# Side-chain changes in a minibinder against a bacterial BON domain-containing protein

Target sequence: MSDEVCRYELNRKVRNILVSHNADMTKISYTSSNRTVCIYGSLWNNNNTDFNMSTVKALVSDLMNIPRVNSIQFDLDNWVIVADPGELVVMKGKESEMLPWGKDKNDPFL

Starting binder sequence: GKISLAKLARSLLRKYGRDLGYVELDDGTKYEFDYKNDKFNAVSDKDPDDEVDDNYEVEIKVKDGKLYLKLTKQ

The predicted pose of the binder on its target:
């Protein structure tokens, strides 16, 4: 089976999982290569609300269970996900604000 | 799940920056990463809590190629 067919099928499965959990497909992207999937962007509900933790864990578990995937990597702006064999950690994340860095370069959170 | 502060920091370094600045917890304790010894050193005299879980939110900031994390328990 050709690599192009495998990538098409893998991308279709990733898309179907994201859609089935009501992810806003305008804010999230994915690529696949050599049985590796990278998910990037932002993970939001279609109704412009946050996912709850249990839904994110279910979505990630579905992605990890795609057949023929050797590795899945997450590079999301609003979630921190570490998904390794036998280890799944999901945490809410938020990225830096522009203004606080001007006051104290040694303490970015003041 | 649970994750050590060191593993969390290494995972995020691949994504956001080349060096770790520090990790800060709810109580204001700061942990600096000693690259030569591959371990966290507390800025204070107290030993660090090595693990966090999904009850924490992670705030991420990057400046001058250094990664700064603030972990807040929800």
């Amino acid at each position: 089976m050709s690599d192009e067919v495998c990538r098409y099928e893998l991308n279709r499965k990733v898309r179907n999982i994201l859609v089935s959990h009501n992810a806003d497909m305008t804010k999230i992207s994915y690529t696949s290569s050599n049985r590796t999937v990278c998910i990037y962007g932002s993970l939001w509900n279609n109704n412009n609300t946050d996912f709850n933790m249990s839904t994110v864990k279910a979505l990630v578990s579905d992605l990890m269970n795609i057949p023929r995937v050797n590795s899945i990597q997450f590079d999301l702006d609003n979630w921190v996900i570490v998904a390794d064999p036998g280890e799944l950690v999901v945490m809410k994340g938020k990225e830096s604000e522009m203004l606080p860095w001007g006051k104290d370069k040694n303490d970015p959170f003041l | 799940g649970k994750i050590s502060l060191a593993k969390l920091a290494r995972s995020l370094l691949r994504k956001y920056g080349r060096d770790l600045g520090y990790v800060e917890l709810d109580d204001g304790t700061k942990y600096e990463f000693d690259y030569k010894n591959d371990k966290f050193n507390a800025v204070s005299d107290k030993d660090p809590d090595d693990e966090v879980d999904d009850n924490y939110e992670v705030e991420i900031k990057v400046k001058d190629g250094k990664l700064y994390l603030k972990l807040t328990k929800q």

Nothing was measured at the bench, and all structures and effects on binding described here were computed.

## Leu8Gln/Lys30Arg

The Leu8Gln/Lys30Arg variant was predicted to bind far more weakly than the starting design, which remained the template, the best design so far. The binder's Leu8 had packed against the target's Met91, and its Lys30 had formed a salt bridge with the target's Asp107. The variant could not be placed reliably on the target. Since arginine preserves the charge, a polar glutamine at a hydrophobic contact was the likelier cause, although neither change was tried alone.

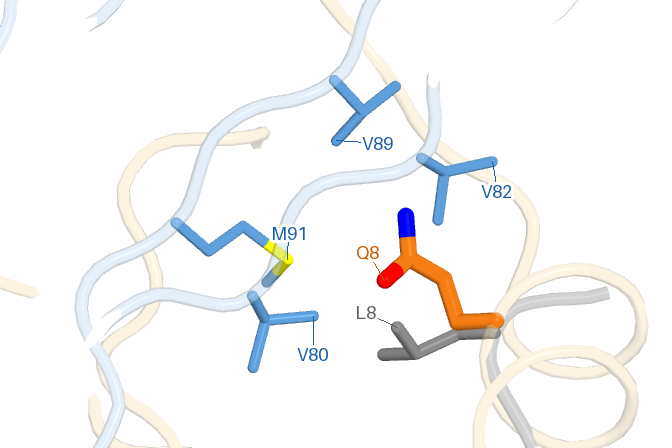
Leu8Gln laid onto the earlier pose beside target Val80, Val82, Val89 and Met91, with the old side chain gray, the new one orange and target residues blue. Dashes in these pictures mark polar contacts in a single prediction; a bond that most other predictions lack is treated as absent in the text.

## Val23Ile

Val23Ile gave a stronger predicted binder, which became the template. Neither side chain at this position in the binder's second strand made steady contact with the target, so the interface offered no explanation. The extra methylene may have improved packing within the binder.

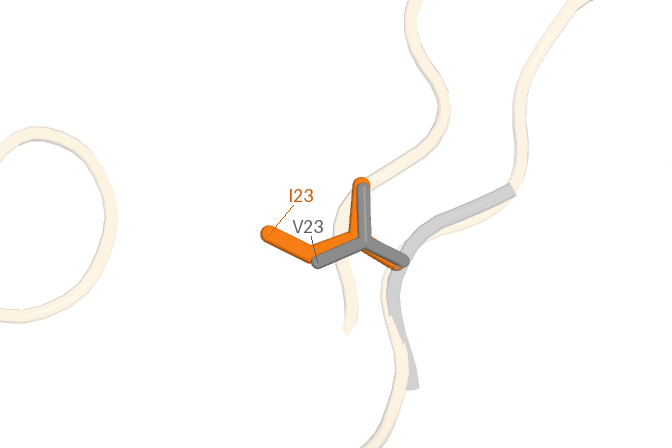
Val23Ile, with no target residue near enough to be drawn.

## Asp54Glu/Ile60Arg

The prediction for Asp54Glu/Ile60Arg was a gain in binding, and both changes were kept. In a binder loop, the longer Glu54 preserved the salt bridge to target Lys57, while also packing against target Val89 and Val90 and hydrogen-bonding to the Val90 backbone. In the sixth strand, Arg60 retained the main-chain pairing with target Lys94 and Ser96 and added hydrogen bonds to the backbone of target Leu76 and Asp77. Either extension could have outweighed the contacts lost between binder Lys15 and target Asp77 and between binder Val52 and target Met91.

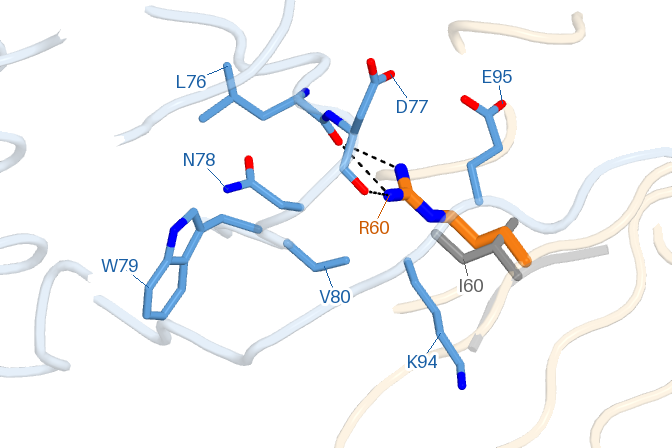
Ile60Arg beside target Leu76, Asp77, Val80, Lys94 and Glu95.

## Glu57Arg/Lys63Glu

Glu57Arg/Lys63Glu impaired predicted binding and was discarded. Binder Glu57 had packed against target Lys92, and arginine extended this contact to Lys94, but set a positive charge beside both lysines. Binder position 63 gave up its packing on target Trp101 and only grazed Pro108. Either repulsion or lost packing could have been responsible.

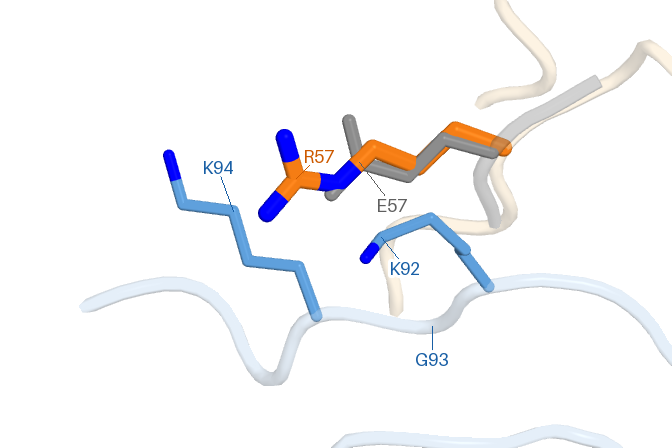
Glu57Arg beside target Lys92, Gly93 and Lys94.

## Tyr22Val/Tyr68Ile

The Tyr22Val/Tyr68Ile variant and the template were predicted to bind about equally, so the template stood. Binder position 22 had no steady partner before or after, whereas Ile68 lost the tyrosine's packing on target Pro108 and Phe109. The pose shifted, bringing binder Ser11 against target Val82 but breaking several contacts, including those of binder Arg60 and Lys61 with target Ser96. The aromatic contact thus appeared dispensable in this design.

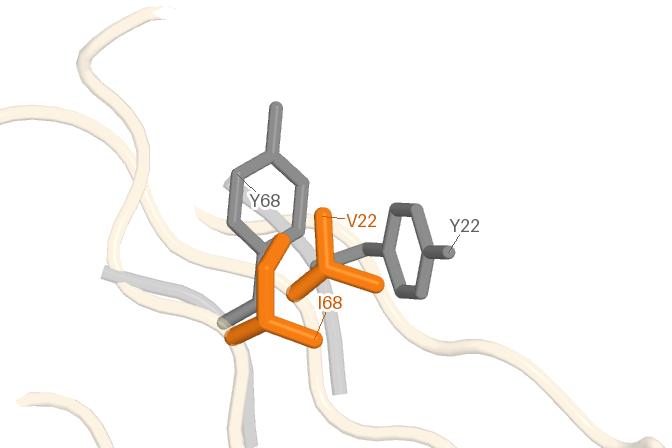
Tyr68Ile and Tyr22Val, with the old binder laid onto the new pose and no target residue near enough to be drawn.

## Lys15Arg

Lys15Arg left the binder about equally good in prediction and was not adopted. On the binder's first helix, Lys15 had formed salt bridges with target Asp75 and Glu95, while the arginine merely brushed Gln73 and Phe74. Other binder residues may have compensated, as Tyr16 gained a hydrogen bond to Asp75 and Arg60 a salt bridge to Glu95.

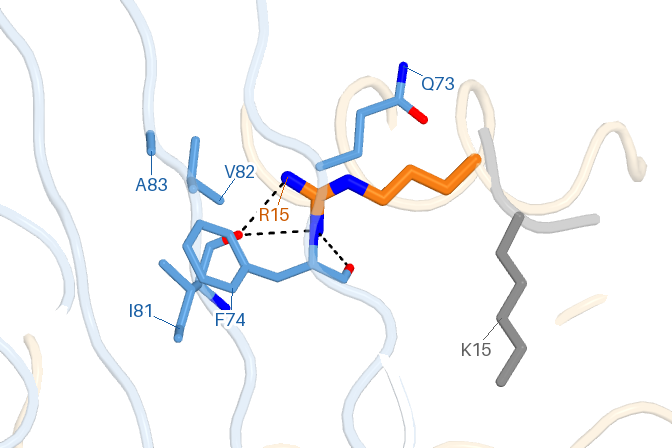
Lys15Arg near target Gln73, Phe74 and Ile81, with the old binder laid onto the new pose.

## Glu54Lys

For Glu54Lys the prediction was a large loss of binding, and the change was rejected. The binder's glutamate had paired with target Lys57 and rested against Val89 and Val90. With lysine, no reliable pose emerged. The reversal presumably turned attraction to Lys57 into repulsion, suggesting that this loop position needed its negative charge.

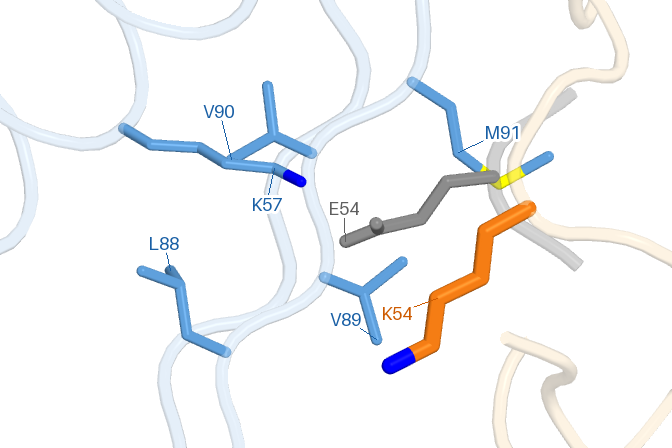
Glu54Lys beside target Lys57, Val89, Val90 and Met91.

## Glu51Ser/Glu57Leu

Glu51Ser/Glu57Leu enhanced predicted binding and produced the next template. Binder position 51 made no steady target contact in either form. Where binder Glu57 had packed only on target Lys92, leucine lay across Lys92, Gly93 and Lys94, plausibly using the nonpolar stems of the lysines as a packing surface. Binder Glu54 and Arg60 also gained packing, while binder Leu8, Tyr16 and Glu59 lost contacts. A contribution from Ser51 could not be excluded.

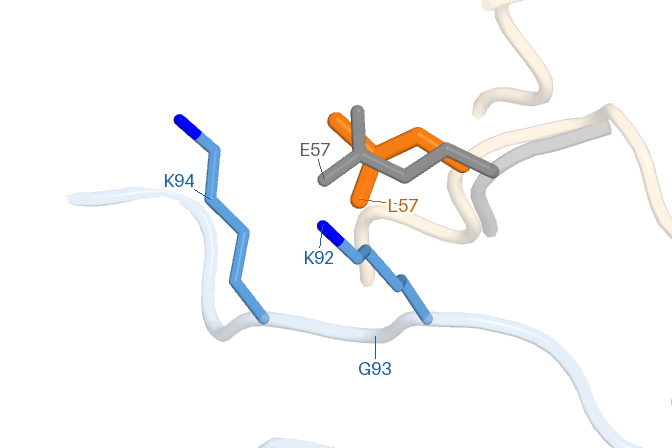
Glu57Leu beside target Lys92, Gly93 and Lys94.

## Glu59Leu

Compared with the template, the Glu59Leu variant was expected to bind far more weakly, and it was dropped. Binder Glu59 had packed against target Lys94 and Trp101 and formed a salt bridge with Lys94. Leucine kept only the packing on Lys94. The pose shifted, and despite some new contacts, binder Lys7 lost its salt bridges to target Asp84 and Glu87. The charge at position 59 therefore seemed to help hold the whole binder in place.

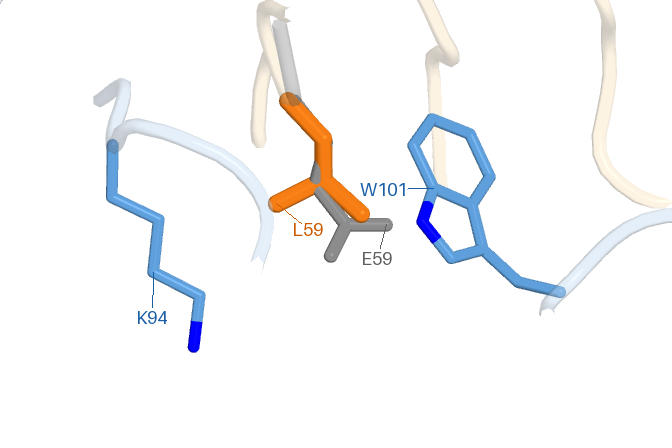
Glu59Leu beside target Lys94 and Trp101.

## Glu54Ser/Tyr68Phe

Glu54Ser/Tyr68Phe made for a weaker predicted binder and was not retained. Binder Ser54 still touched target Met53, but lost the Lys57 salt bridge, the Val90 backbone hydrogen bond and the packing on Val89 and Met91. The binder's ring at position 68 moved from target Trp101 to Pro108 and Phe109. The short, uncharged serine was the more probable cause, given the earlier sensitivity of position 54.

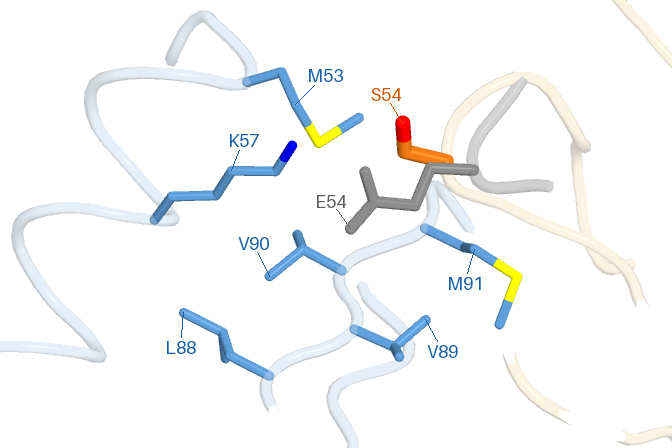
Glu54Ser beside target Met53, Lys57, Val89, Val90 and Met91.

## Ile3Val/Asp53Glu

The computed result of Ile3Val/Asp53Glu was a loss of binding, so the template was unchanged. Binder Ile3 had packed on target Val82 and Val89, whereas the smaller valine met Val89 and Met91. Binder position 53 only skimmed Met91 with either acid. The pose shifted, adding contacts for binder Leu8 and Tyr22 but separating binder Lys7 from target Asp84 and binder Glu54 from target Val89 and Val90. These conservative changes may together have unsettled the neighboring anchors.

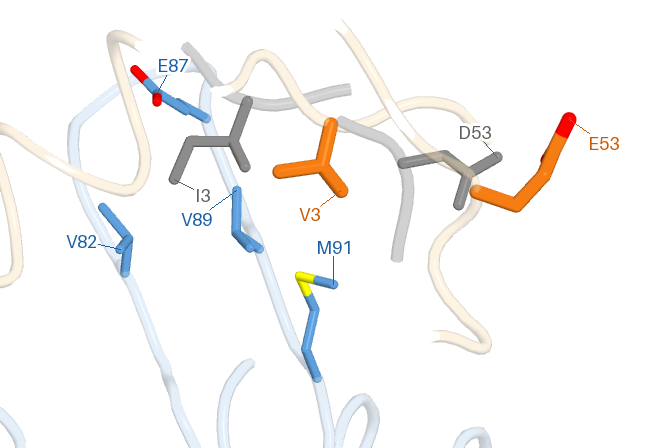
Ile3Val and Asp53Glu beside target Val82, Glu87, Val89 and Met91.

## Lys70Arg

Lys70Arg improved predicted binding and was carried forward. In the binder's seventh strand, lysine had packed against target Trp101, while arginine packed against Phe109. Binder Leu8 also regained its contact with target Met91. The flat guanidinium group suits aromatic surfaces, which may have accounted for part of the gain.

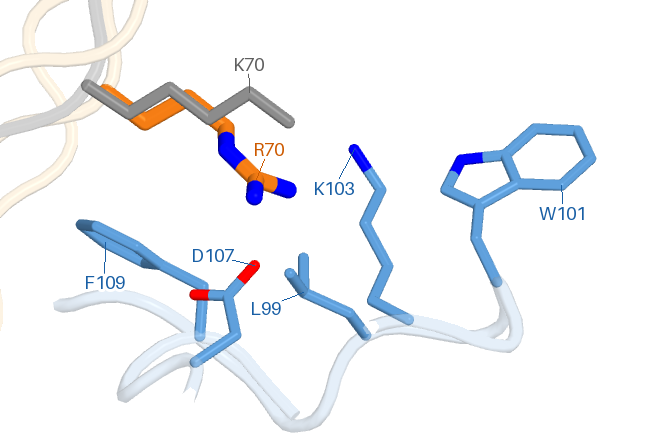
Lys70Arg near target Trp101, Asp107 and Phe109.

## Lys15Gln

The Lys15Gln variant bound far more weakly than the template in prediction and was set aside. Binder Lys15 had packed on target Asp75, hydrogen-bonded to its backbone and formed a salt bridge with Asp77. Glutamine instead bonded to the backbone of target Phe74 and Ile81. Binder Arg14 gained a salt bridge to target Asp84, but binder Lys7 lost its own, and Glu54 and Leu57 lost packing. Because arginine had been tolerated here, the missing positive charge was the likely cause.

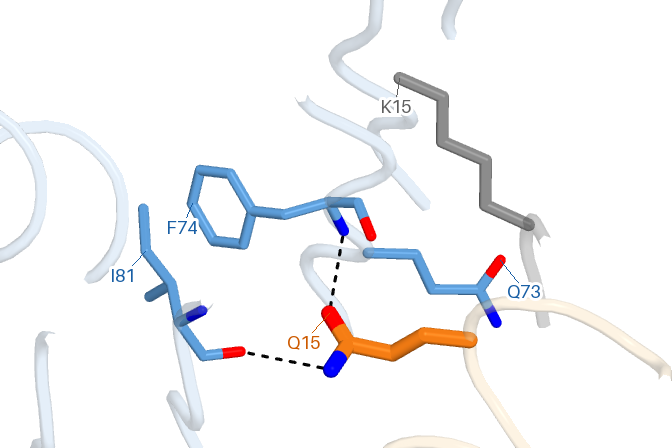
Lys15Gln near target Gln73, Phe74 and Ile81, with the old binder laid onto the new pose.

## Leu25Phe

Leu25Phe yielded a weaker predicted binder and was discarded. Neither residue at this position in the binder's second strand engaged the target steadily, yet binder Leu8 lost its packing on target Met91. The larger ring may have acted indirectly by crowding the binder's fold.

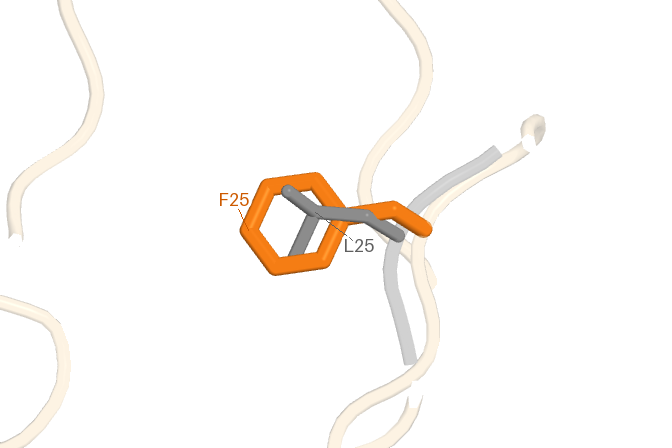
Leu25Phe, with no target residue near enough to be drawn.

## Leu69Ile

The prediction for Leu69Ile was a loss of binding, and leucine stayed. Binder Leu69 had only brushed target Phe109, and isoleucine made no steady contact. Elsewhere, binder Lys15 lost its hydrogen bond to the target's Asp75 backbone, and binder Glu54 its packing on target Met91. Branching closer to the main chain may have disturbed the binder's internal packing.

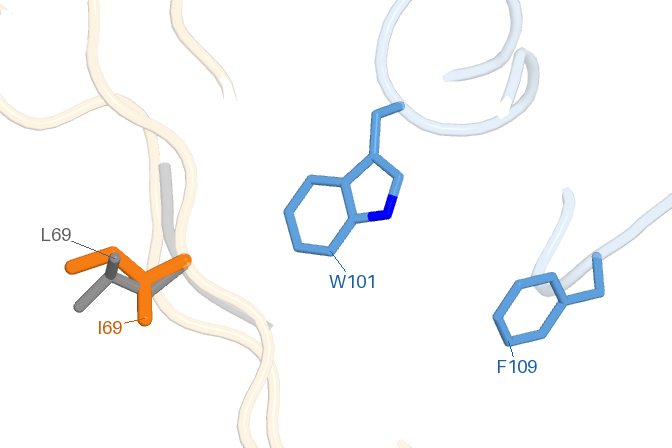
Leu69Ile near target Trp101 and Phe109.

## Tyr35Lys/Leu69Ile

Tyr35Lys/Leu69Ile likewise impaired predicted binding and was rejected. Binder loop position 35 had no steady target contact in either form, and position 69 traded a marginal contact with target Phe109 for one with Trp101. Leu69Ile had already been unfavorable alone, so the effect of Lys35 remained unclear.

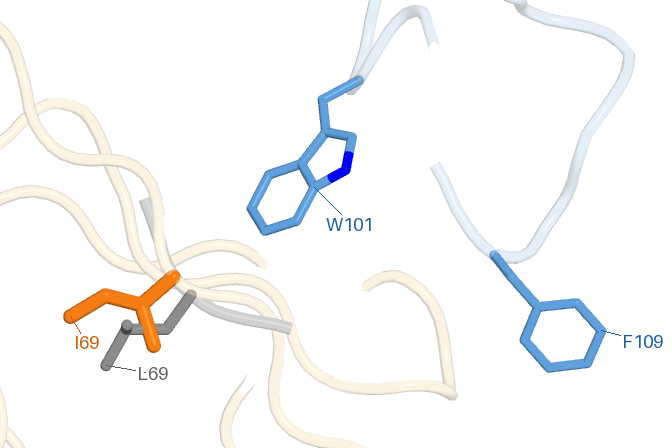
Leu69Ile, from the doubly changed variant, near target Trp101 and Phe109.

## Leu57Val

Against the template, the Leu57Val variant was predicted to bind more weakly, and it was not kept. Binder Leu57 had covered target Lys92, Gly93 and Lys94, but valine reached only Lys92. Binder Glu59 exchanged its salt bridge with target Lys94 for a hydrogen bond to Ser96, and binder Glu54 left target Met91. This isolated change suggested that leucine's reach mattered as well as its hydrophobicity.

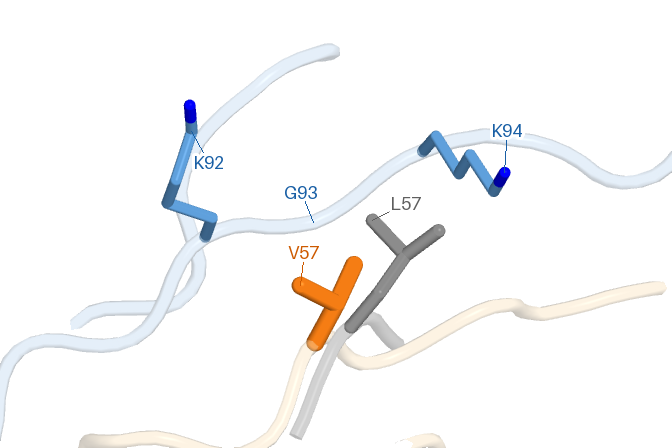
Leu57Val beside target Lys92, Gly93 and Lys94.

## Lys15Arg in the Arg70 template

Lys15Arg again left an about equally good predicted binder, and lysine was retained. This time the binder's arginine reproduced the lysine's packing on target Asp75, its hydrogen bond to that residue's backbone and its salt bridge with Asp77. Either basic side chain apparently satisfied this acidic patch.

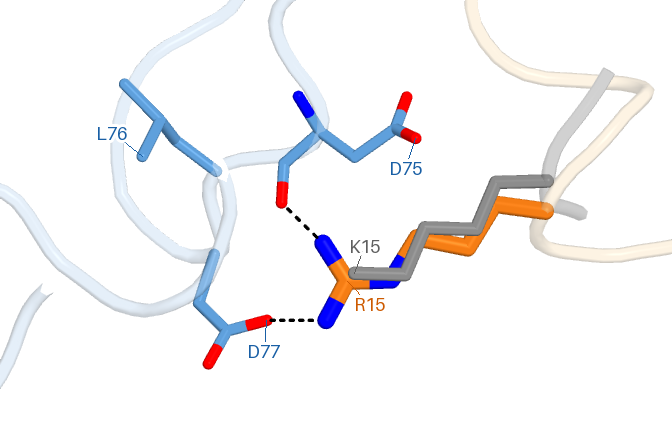
Lys15Arg beside target Asp75, Leu76 and Asp77.

## Lys63Arg/Leu69Val

The computed result of Lys63Arg/Leu69Val was a large loss of binding, and the template stood. Binder Lys63 had grazed target Asn106 and Pro108, and arginine packed on Pro108, while position 69 remained at the fringe of target Phe109. Binder Tyr16 gained a hydrogen bond to target Glu95, but binder Leu8 and Glu54 left target Met91, and Lys15 lost its backbone hydrogen bond. The resemblance to Leu69Ile implicated valine, although the two changes were not separated.

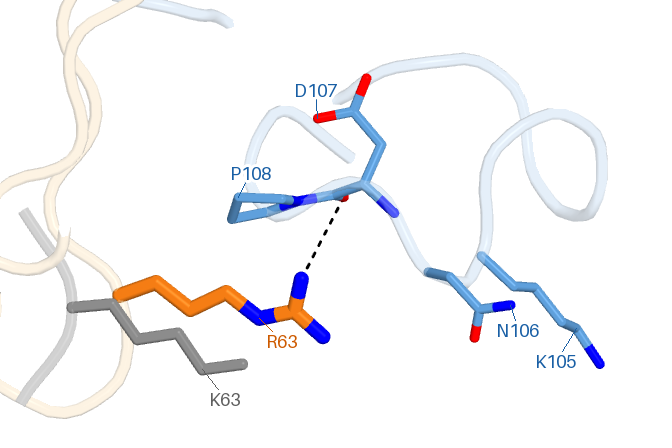
Lys63Arg near target Lys105, Asn106, Asp107 and Pro108.

## The final design and the target's preferences

The best design carried Val23Ile, Glu51Ser, Asp54Glu, Glu57Leu, Ile60Arg and Lys70Arg. It was predicted to bind far better than the starting design, with a confidently modelled interface.

Final binder sequence: GKISLAKLARSLLRKYGRDLGYIELDDGTKYEFDYKNDKFNAVSDKDPDDSVDENYLVERKVKDGKLYLRLTKQ

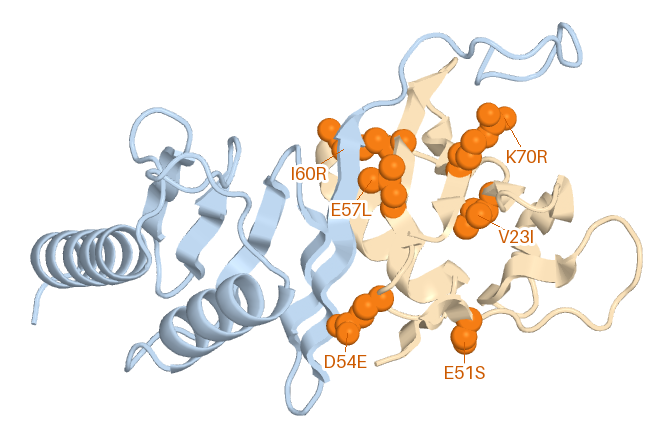
The final complex, with the target pale blue, the binder pale orange and side chains that differ from the start shown as orange spheres.

The predictions favored a binder whose sixth strand paired, through Val58 and Arg60, with the target backbone at Lys92, Lys94 and Ser96. Along that strand they favored leucine at 57 to cover the target's lysines, glutamate at 59 to pair with Lys94 and, less certainly, arginine at 60 to reach the Asp77 backbone.

Complementary charges flanked this pairing. Binder position 54 did best with glutamate facing target Lys57, position 15 with lysine or arginine facing Asp75 and Asp77, and Lys7 bridged to target Asp84 and Glu87. Hydrophobic binder residues Ile3, Leu8, Leu12 and Val58 covered the target's Val80, Val82, Val89 and Met91, while arginine was preferred at binder position 70, against target Phe109.

The predictions argued most strongly against removing the charge at binder positions 15 or 59, reversing it at 54 and, from a paired change, making position 8 polar. They also disfavored shortening Leu57. Even residues with little or no target contact mattered, with isoleucine favored at 23, and leucine over phenylalanine at 25 and over β-branched side chains at 69.